# Design review: a minibinder against Mucilaginibacter HicA

Target, the HicA toxin of a toxin-antitoxin system: MLPATNHTLEKLEMLLKTAGYRVRYEKGNFKTNACLLLNSRMVIINRFSNLESKILAIVELLRELEVDFKLLDEKQIAFLQEIKQTKLQL

Starting minibinder: SMEEEIKKLAKRVIAGEISPEEFFEKAKEIAKKFGIAEENIHVGYPISGKYNKKVLVLYLIDKDGRKYLVVVDLKDKTVDFTEQ

Here is the predicted structure of the unmutated complex.
Amino acid sequence: MLPATNHTLEKLEMLLKTAGYRVRYEKGNFKTNACLLLNSRMVIINRFSNLESKILAIVELLRELEVDFKLLDEKQIAFLQEIKQTKLQL
Amino acid sequence: SMEEEIKKLAKRVIAGEISPEEFFEKAKEIAKKFGIAEENIHVGYPISGKYNKKVLVLYLIDKDGRKYLVVVDLKDKTVDFTEQ
Repeated sequence: MLPATNHTLEKLEMLLKTAGYRVRYEKGNFKTNACLLLNSRMVIINRFSNLESKILAIVELLRELEVDFKLLDEKQIAFLQEIKQTKLQL
Repeated sequence: SMEEEIKKLAKRVIAGEISPEEFFEKAKEIAKKFGIAEENIHVGYPISGKYNKKVLVLYLIDKDGRKYLVVVDLKDKTVDFTEQ
């Protein structure tokens, strides 16, 4: 499983940005820790959620996304495959 | 005001008078009426609501760069309009 560290969050954010998604941290009553804005490829993350919740929100999103591997380097592809592999272990 | 009109529209979708799709369409028209460009009108859903479209999200950026987050919860029957 992924460690709940700032380093992990930074890797996840970079993976999203490289995949063509814009990431914003905003305040609001989300009922969850993050929202996907479908018409814009934008992810809104709750500014005040804890580190673990931010990481989990991005992991859940990446498991559902179809990311073009041509956009990613080999380390990022391996990281994305690790993220998707945890979904297969359900 | 844009906030008043969007909140009024949100009450209609909460009451089931219009669909979520109609809410987004009409909310975009309201935002445009108040001068928000189409490219600055963003709509979506919470990430962890896989089959649950009970929460509608609208994110707006006006010409002055002011950002607004609107969250409509169809289950709890609430609307939040928050300037960032």

The binder's first strand paired with the target's backbone at Ala34, Leu36 and Leu38. Its second strand covered the target's Leu37, Met42 and Ile44, while its third and fourth met the target loop from Lys27 to Lys31.

All structures were modeled, so every binding effect here is a prediction, not a measurement. Each candidate was made from, and compared with, the best design so far, called the template. Mutations always refer to the binder.

## 1. P46Q/E83A

Predicted affinity was higher, and this candidate became the template. On the first strand, Pro46 had rested against the target's Thr32. Glutamine hydrogen-bonded to the target backbone at Lys31 and Thr32 and packed against Phe30, Lys31 and Cys35. The binder's Ala83 added a backbone hydrogen bond to the target's Lys27. Either mutation could have contributed.

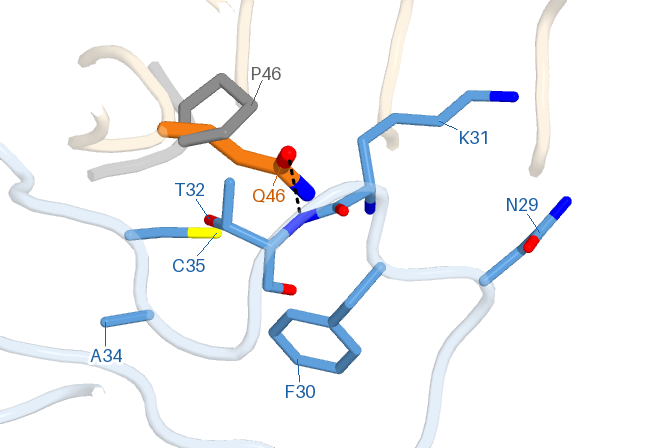
P46Q near target Lys31 and Thr32, with the old side chain gray, the new one orange and target residues blue. In every panel, a dashed line is a polar contact in that particular model; the text goes by what most predictions agree on, which may be fewer bonds.

## 2. Q46A/Q84N

Predicted affinity was essentially unchanged, so the template stayed. Alanine gave up glutamine's hydrogen bonds, but the binder's Ile47 regained packing against target Ala34 and Cys35, perhaps compensating. At the binder's C-terminus, Asn84 kept the bond to target Lys27 while losing contact with Glu26.

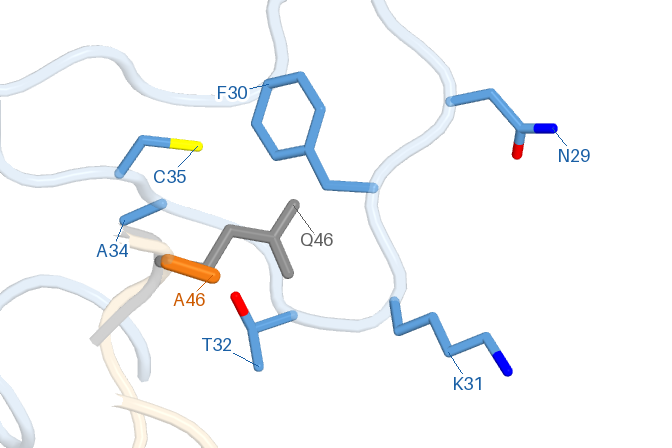
Q46A beside target residues Phe30, Lys31 and Cys35.

## 3. Q46W

This mutation lowered predicted affinity. Tryptophan packed broadly along the target loop and formed hydrogen bonds of its own, but the binder's neighboring Ile47 lost its backbone bonds to target Thr32 and Ala34. The bulky ring probably disturbed the strand pairing.

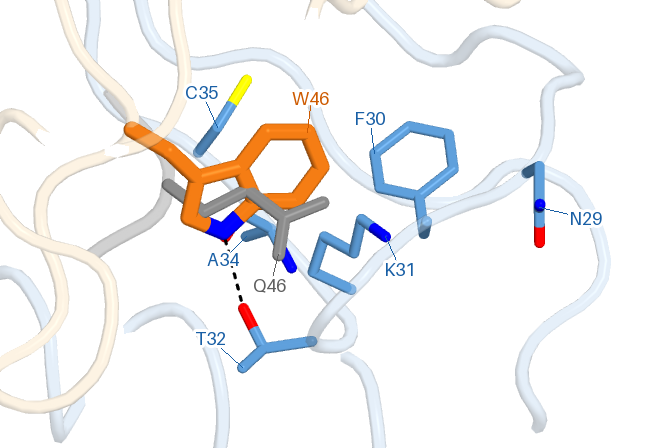
Q46W with target Phe30, Thr32 and Ala34.

## 4. Y51F

The candidate matched the template in predicted affinity and was not kept. The binder's loop residue Tyr51 had no stable contact, whereas phenylalanine reached the target's Leu36 and Leu61. Meanwhile the binder's Gln46 lost its bond to target Lys31, possibly offsetting that hydrophobic gain.

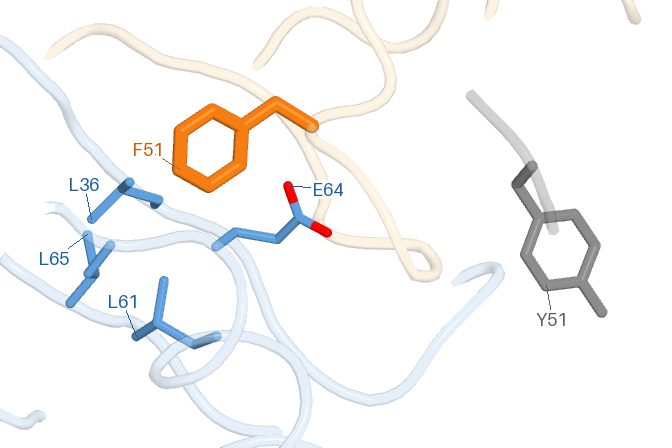
Y51F near target Leu36 and Leu61, with the old binder laid onto the new pose.

## 5. V57Y/Y59M/A83L/Q84K

Predicted affinity was much lower, and the binder could not be placed reliably. In the template's second strand, Val57 had fitted against target Cys35 and Leu37, while Tyr59 covered the hydrophobic patch and bonded to target Glu26. Crowding at 57 or losing the ring at 59 was plausible, but neither was isolated.

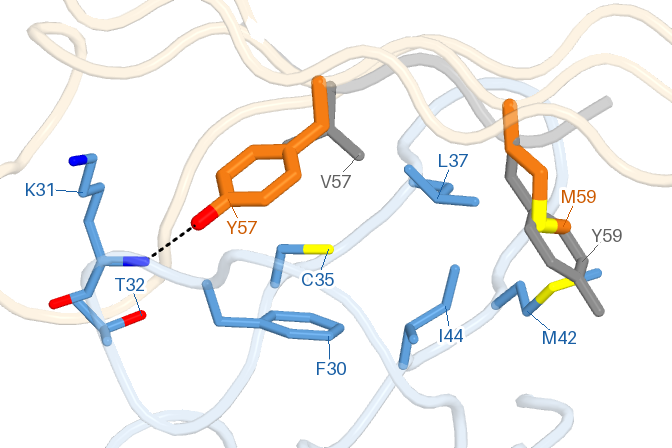
Y59M and V57Y with target Cys35, Leu37, Met42 and Ile44.

## 6. Q46E/D80E/T82L/A83Q

These mutations left predicted affinity about level, and the template stood. The binder's Glu46 retained only packing on target Cys35; unlike glutamine, a carboxylate cannot donate hydrogen bonds to backbone carbonyls. On the fourth strand, Glu80 gained a bond to target Asn29, while Leu82 and Gln83 largely let go of target Lys27.

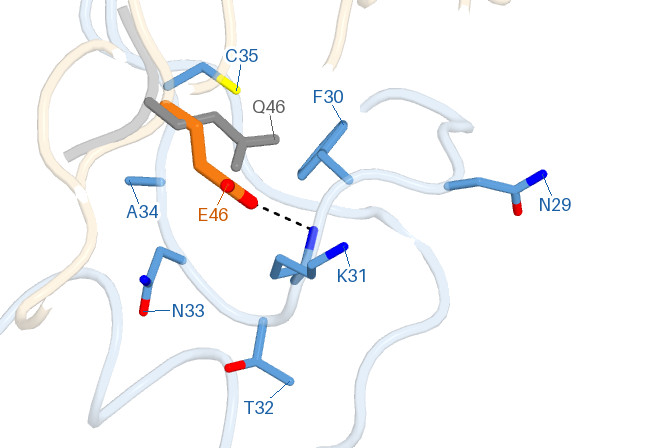
Q46E beside target Lys31, Thr32 and Cys35.

## 7. Y45E/K67F

Lower predicted affinity followed this pair. The binder's Glu45 preserved the backbone pairing with target Leu36 but lost tyrosine's packing on Leu38. On the third strand, phenylalanine removed Lys67's salt bridge to target Glu26 and made little contact in return. Either loss could have mattered.

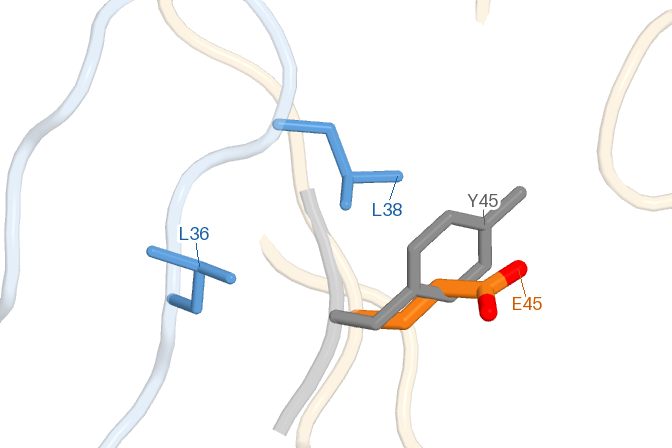
Y45E with target Leu36 and Leu38.

## 8. G44H/Y45S/K50H/L69A

Predicted affinity came out far lower, with no dependable model of the complex. The mutations put a ring at the binder's Gly44, close to target Leu36 through Leu38, and shortened the side chains that had covered target Leu38 (Tyr45) and Phe30 (Leu69). Both crowding and lost packing were possible causes.

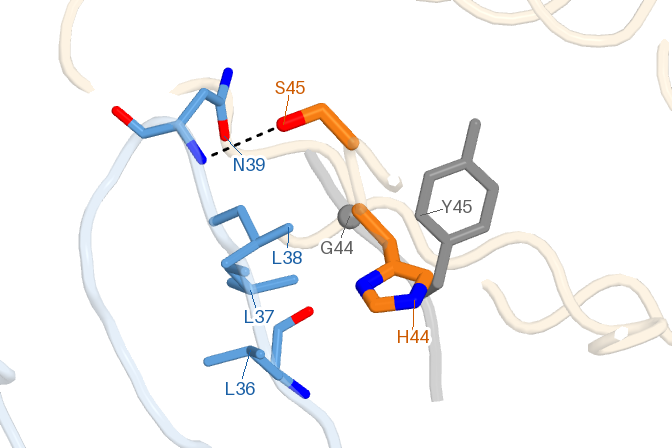
G44H and Y45S with target Leu36, Leu37 and Leu38.

## 9. H42K/I47S/L69Q/T82Q

This candidate had lower predicted affinity. The binder's Lys42 lost histidine's bond to target Ser40 and its packing on Met42. Ser47 kept the backbone pairing with target Ala34 but no longer reached Leu36 or Leu61. Gln69 shifted from target Phe30 toward Gly28 and Asn29, and Gln82 made only faint contact. No single loss could be blamed.

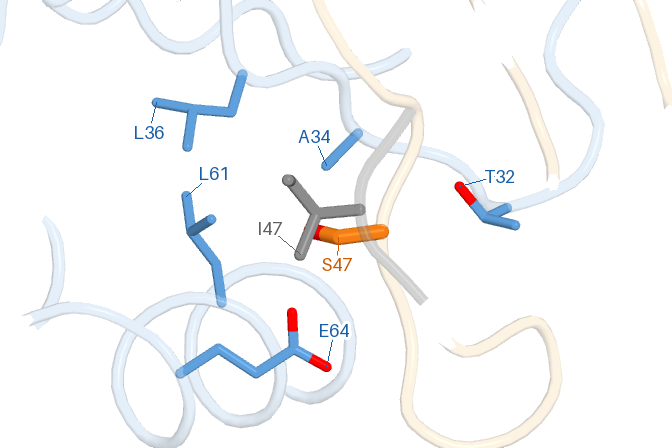
I47S near target Ala34, Leu36 and Leu61.

## 10. H42Q/Y51R/Y59W/D80S

Predicted affinity was higher, making this the new template. The binder's Trp59 gave up tyrosine's bond to target Glu26 but kept its packing and extended it to Arg24; a broad indole could cover both hydrophobic residues and the stems of charged ones. Gln42 touched only target Leu37, Ser80 bonded to the backbone of target Asn29, and Arg51 found no steady partner.

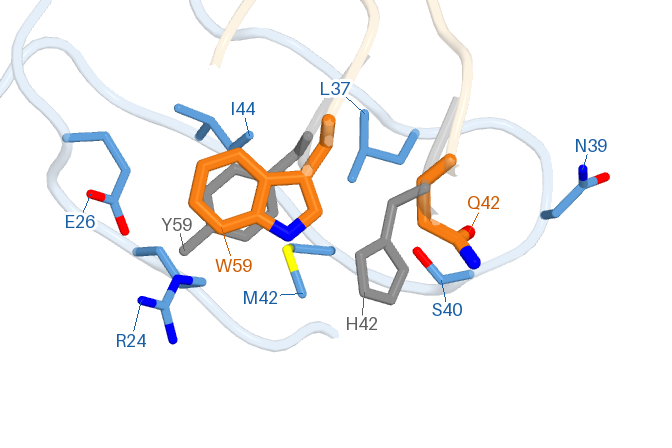
Y59W and H42Q with target Arg24, Glu26, Leu37 and Met42.

## 11. Q46F

Phenylalanine left predicted affinity far lower, and the binding mode became uncertain. The template's Gln46 had bonded to the target backbone at Lys31 and Asn33. A phenyl ring could not make those bonds and, like tryptophan, was probably too bulky here.

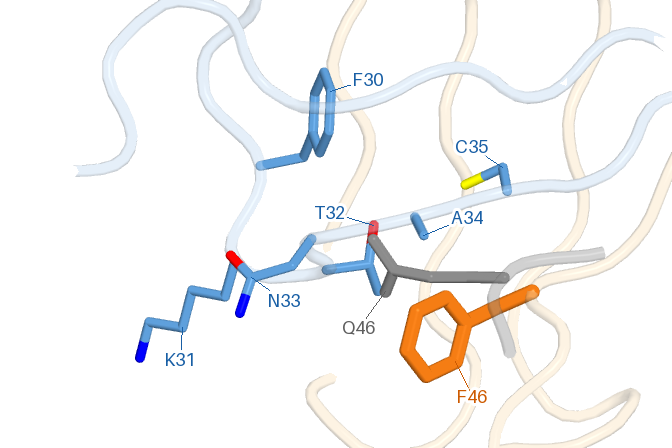
Q46F with target Lys31, Asn33 and Cys35.

## 12. Y45S/S48D/G49K/L69F

Much lower predicted affinity resulted, without a trustworthy placement. Serine removed the binder's Tyr45 ring from target Leu38, and phenylalanine enlarged Leu69, which had sat against target Phe30 and Ile44. Charges also entered the lightly engaged binder loop at 48 and 49. These effects could not be separated.

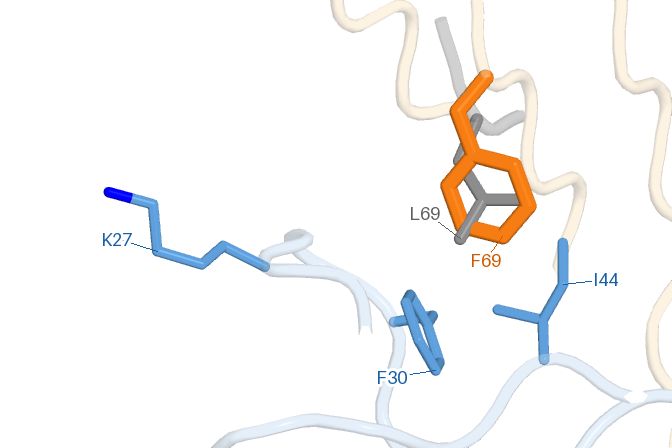
L69F near target Phe30 and Ile44.

## 13. Q46L/I47S

The pair was far lower in predicted affinity. The binder's Leu46 packed along target Asn33 through Cys35 but lacked glutamine's hydrogen bonds. Ser47 kept only the backbone pairing with target Ala34, losing a bond to Asn33 and packing on Leu36, Leu61 and Glu64. The two positions together had lost most of their polar hold on the loop.

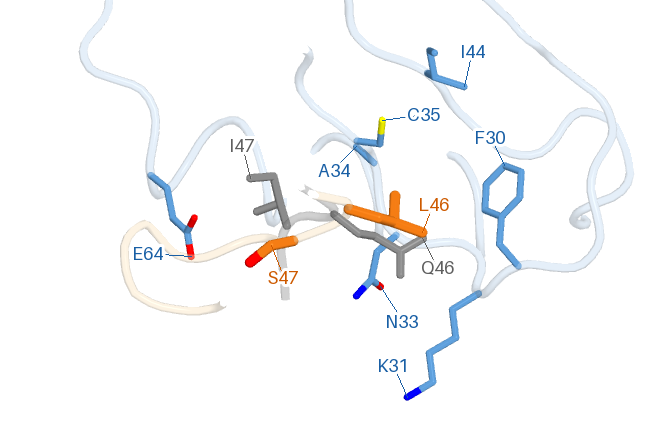
I47S and Q46L with target Asn33, Ala34 and Glu64.

## 14. Q46D/Q84L

Here predicted affinity was markedly lower. The binder's short Asp46 only grazed the target loop, and Leu84 exchanged glutamine's hold on target Lys27 for packing on Phe30. The binder's Ile47 and Ser80 also lost bonds, to target Asn33 and Asn29, suggesting that the whole loop was held more loosely.

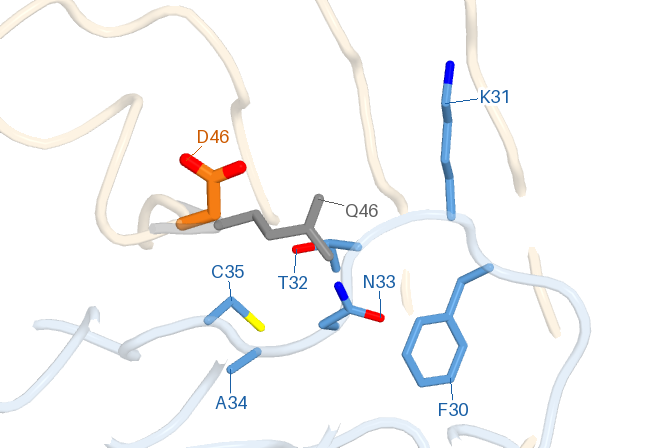
Q46D beside target Thr32, Ala34 and Cys35.

## 15. Q46E/D73K/A83L/Q84M

Predicted affinity was far below the template's. The binder's Glu46 merely packed on target Thr32, Lys73 removed a salt bridge to target Lys31, and Met84 lost the bond to target Lys27. Since Glu46 had been tolerated in candidate 6, the accompanying mutations or the different template probably contributed.

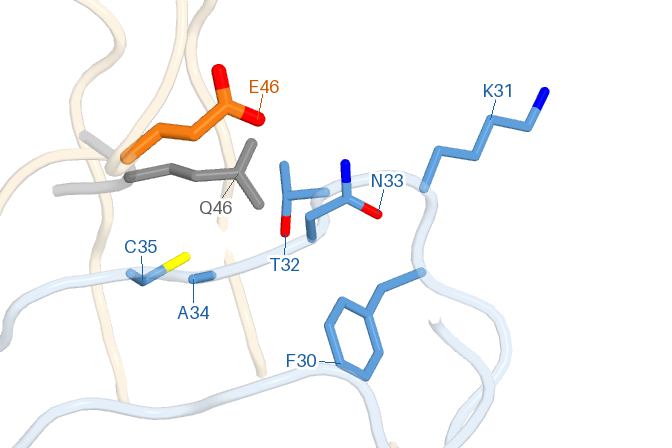
Q46E with target Lys31, Thr32 and Asn33.

## 16. Q42H/W59Y

Restoring these starting residues gave lower predicted affinity. The binder's His42 and Tyr59 recovered their bonds to target Ser40 and Glu26, but position 59 lost target Arg24 and Gln46 lost target Asn33. The result supported Gln42 and Trp59 as a pair, without separating them.

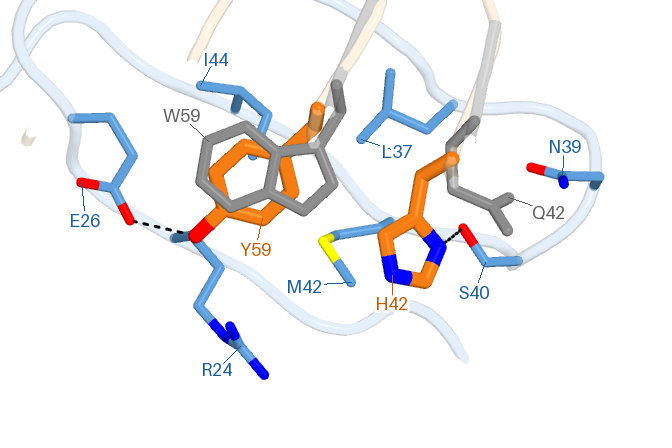
W59Y and Q42H near target Arg24, Glu26 and Ser40.

## 17. V57F

With this single mutation, predicted affinity was sharply lower. Valine had packed on the target's Cys35; phenylalanine contacted Phe30 instead, and the binder's Gln46 lost its bond to target Lys31 and its packing on Asn33 and Cys35. The space apparently suited a small side chain.

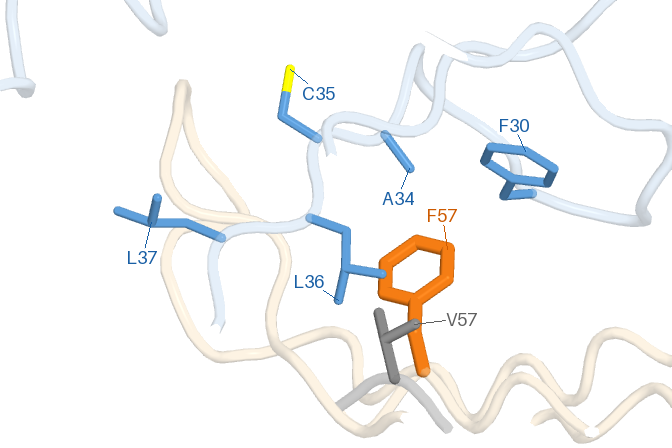
V57F with target Phe30 and Cys35.

## 18. I47N

Asparagine gave higher predicted affinity, and the candidate became the template. It retained the backbone pairing with target Ala34 while losing a bond to Asn33 and isoleucine's packing on Leu36, Leu61 and Glu64. The binder's Lys50 gained a bond to the backbone of target Glu64. The binder loop may have settled differently, though the contacts did not fully explain the gain. Lost hydrophobic packing alone was therefore an unlikely explanation for the I47S candidates.

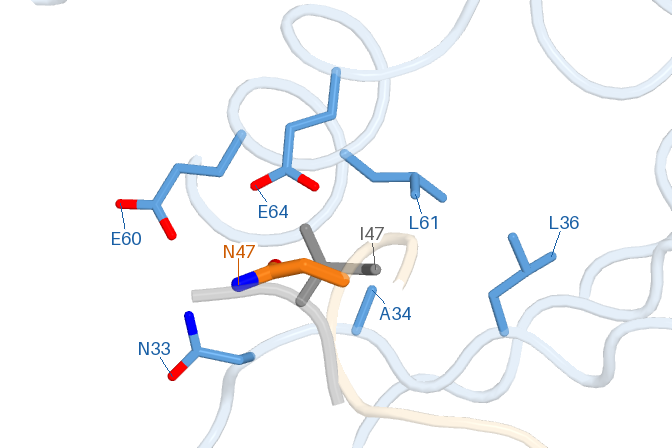
I47N near target Ala34, Leu36, Leu61 and Glu64.

## 19. Q84N

Predicted affinity was lower, and the template stayed. One methylene shorter, asparagine scarcely reached target Glu26 and Lys27 and lost the bond to the Lys27 backbone. The binder's Lys50 also released target Glu64. In candidate 2, Asn84 had kept its bond, so the cost seemed to depend on context.

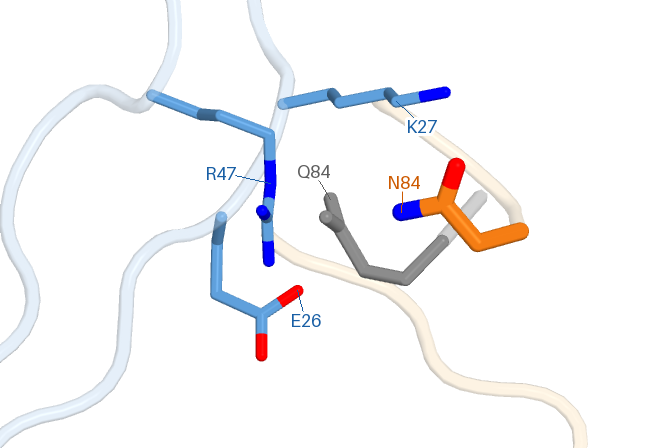
Q84N with target Glu26 and Lys27.

## The final design

Candidate 18 was best overall, with a confidently modeled interface and far higher predicted affinity than the start. It carried H42Q/P46Q/I47N/Y51R/Y59W/D80S/E83A.

Final sequence: SMEEEIKKLAKRVIAGEISPEEFFEKAKEIAKKFGIAEENIQVGYQNSGKRNKKVLVLWLIDKDGRKYLVVVDLKDKTVSFTAQ

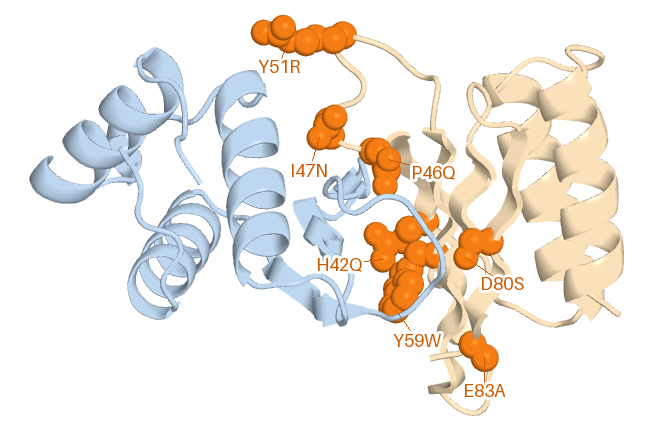
The final complex, with the target pale blue, the binder pale orange and side chains that differ from the start as orange spheres.

## What the predictions favored

The predictions favored backbone pairing from binder positions 43, 45 and 47 to target Leu38, Leu36 and Ala34. Around it, they favored a small hydrophobic valine at 57 against target Cys35, and tryptophan at 59 over target Leu37, Met42 and Ile44, together with glutamine at 42. The binder's Tyr45 and Leu69 covered target Leu38 and Phe30; every candidate replacing them fared worse, though always with other mutations present.

The target loop suited polar partners: glutamine at binder positions 46 and 84 to reach its backbone, with Asp73 and Asp76 facing target Lys31. Asparagine was preferred to isoleucine at 47, with the binder's Ser48 and Lys50 engaging target Glu64 and Glu66.

The clearest things to avoid were aromatic rings at binder positions 46 and 57 and, in the final setting, a shorter side chain at 84. Extra hydrophobic contact alone did not reliably raise predicted affinity.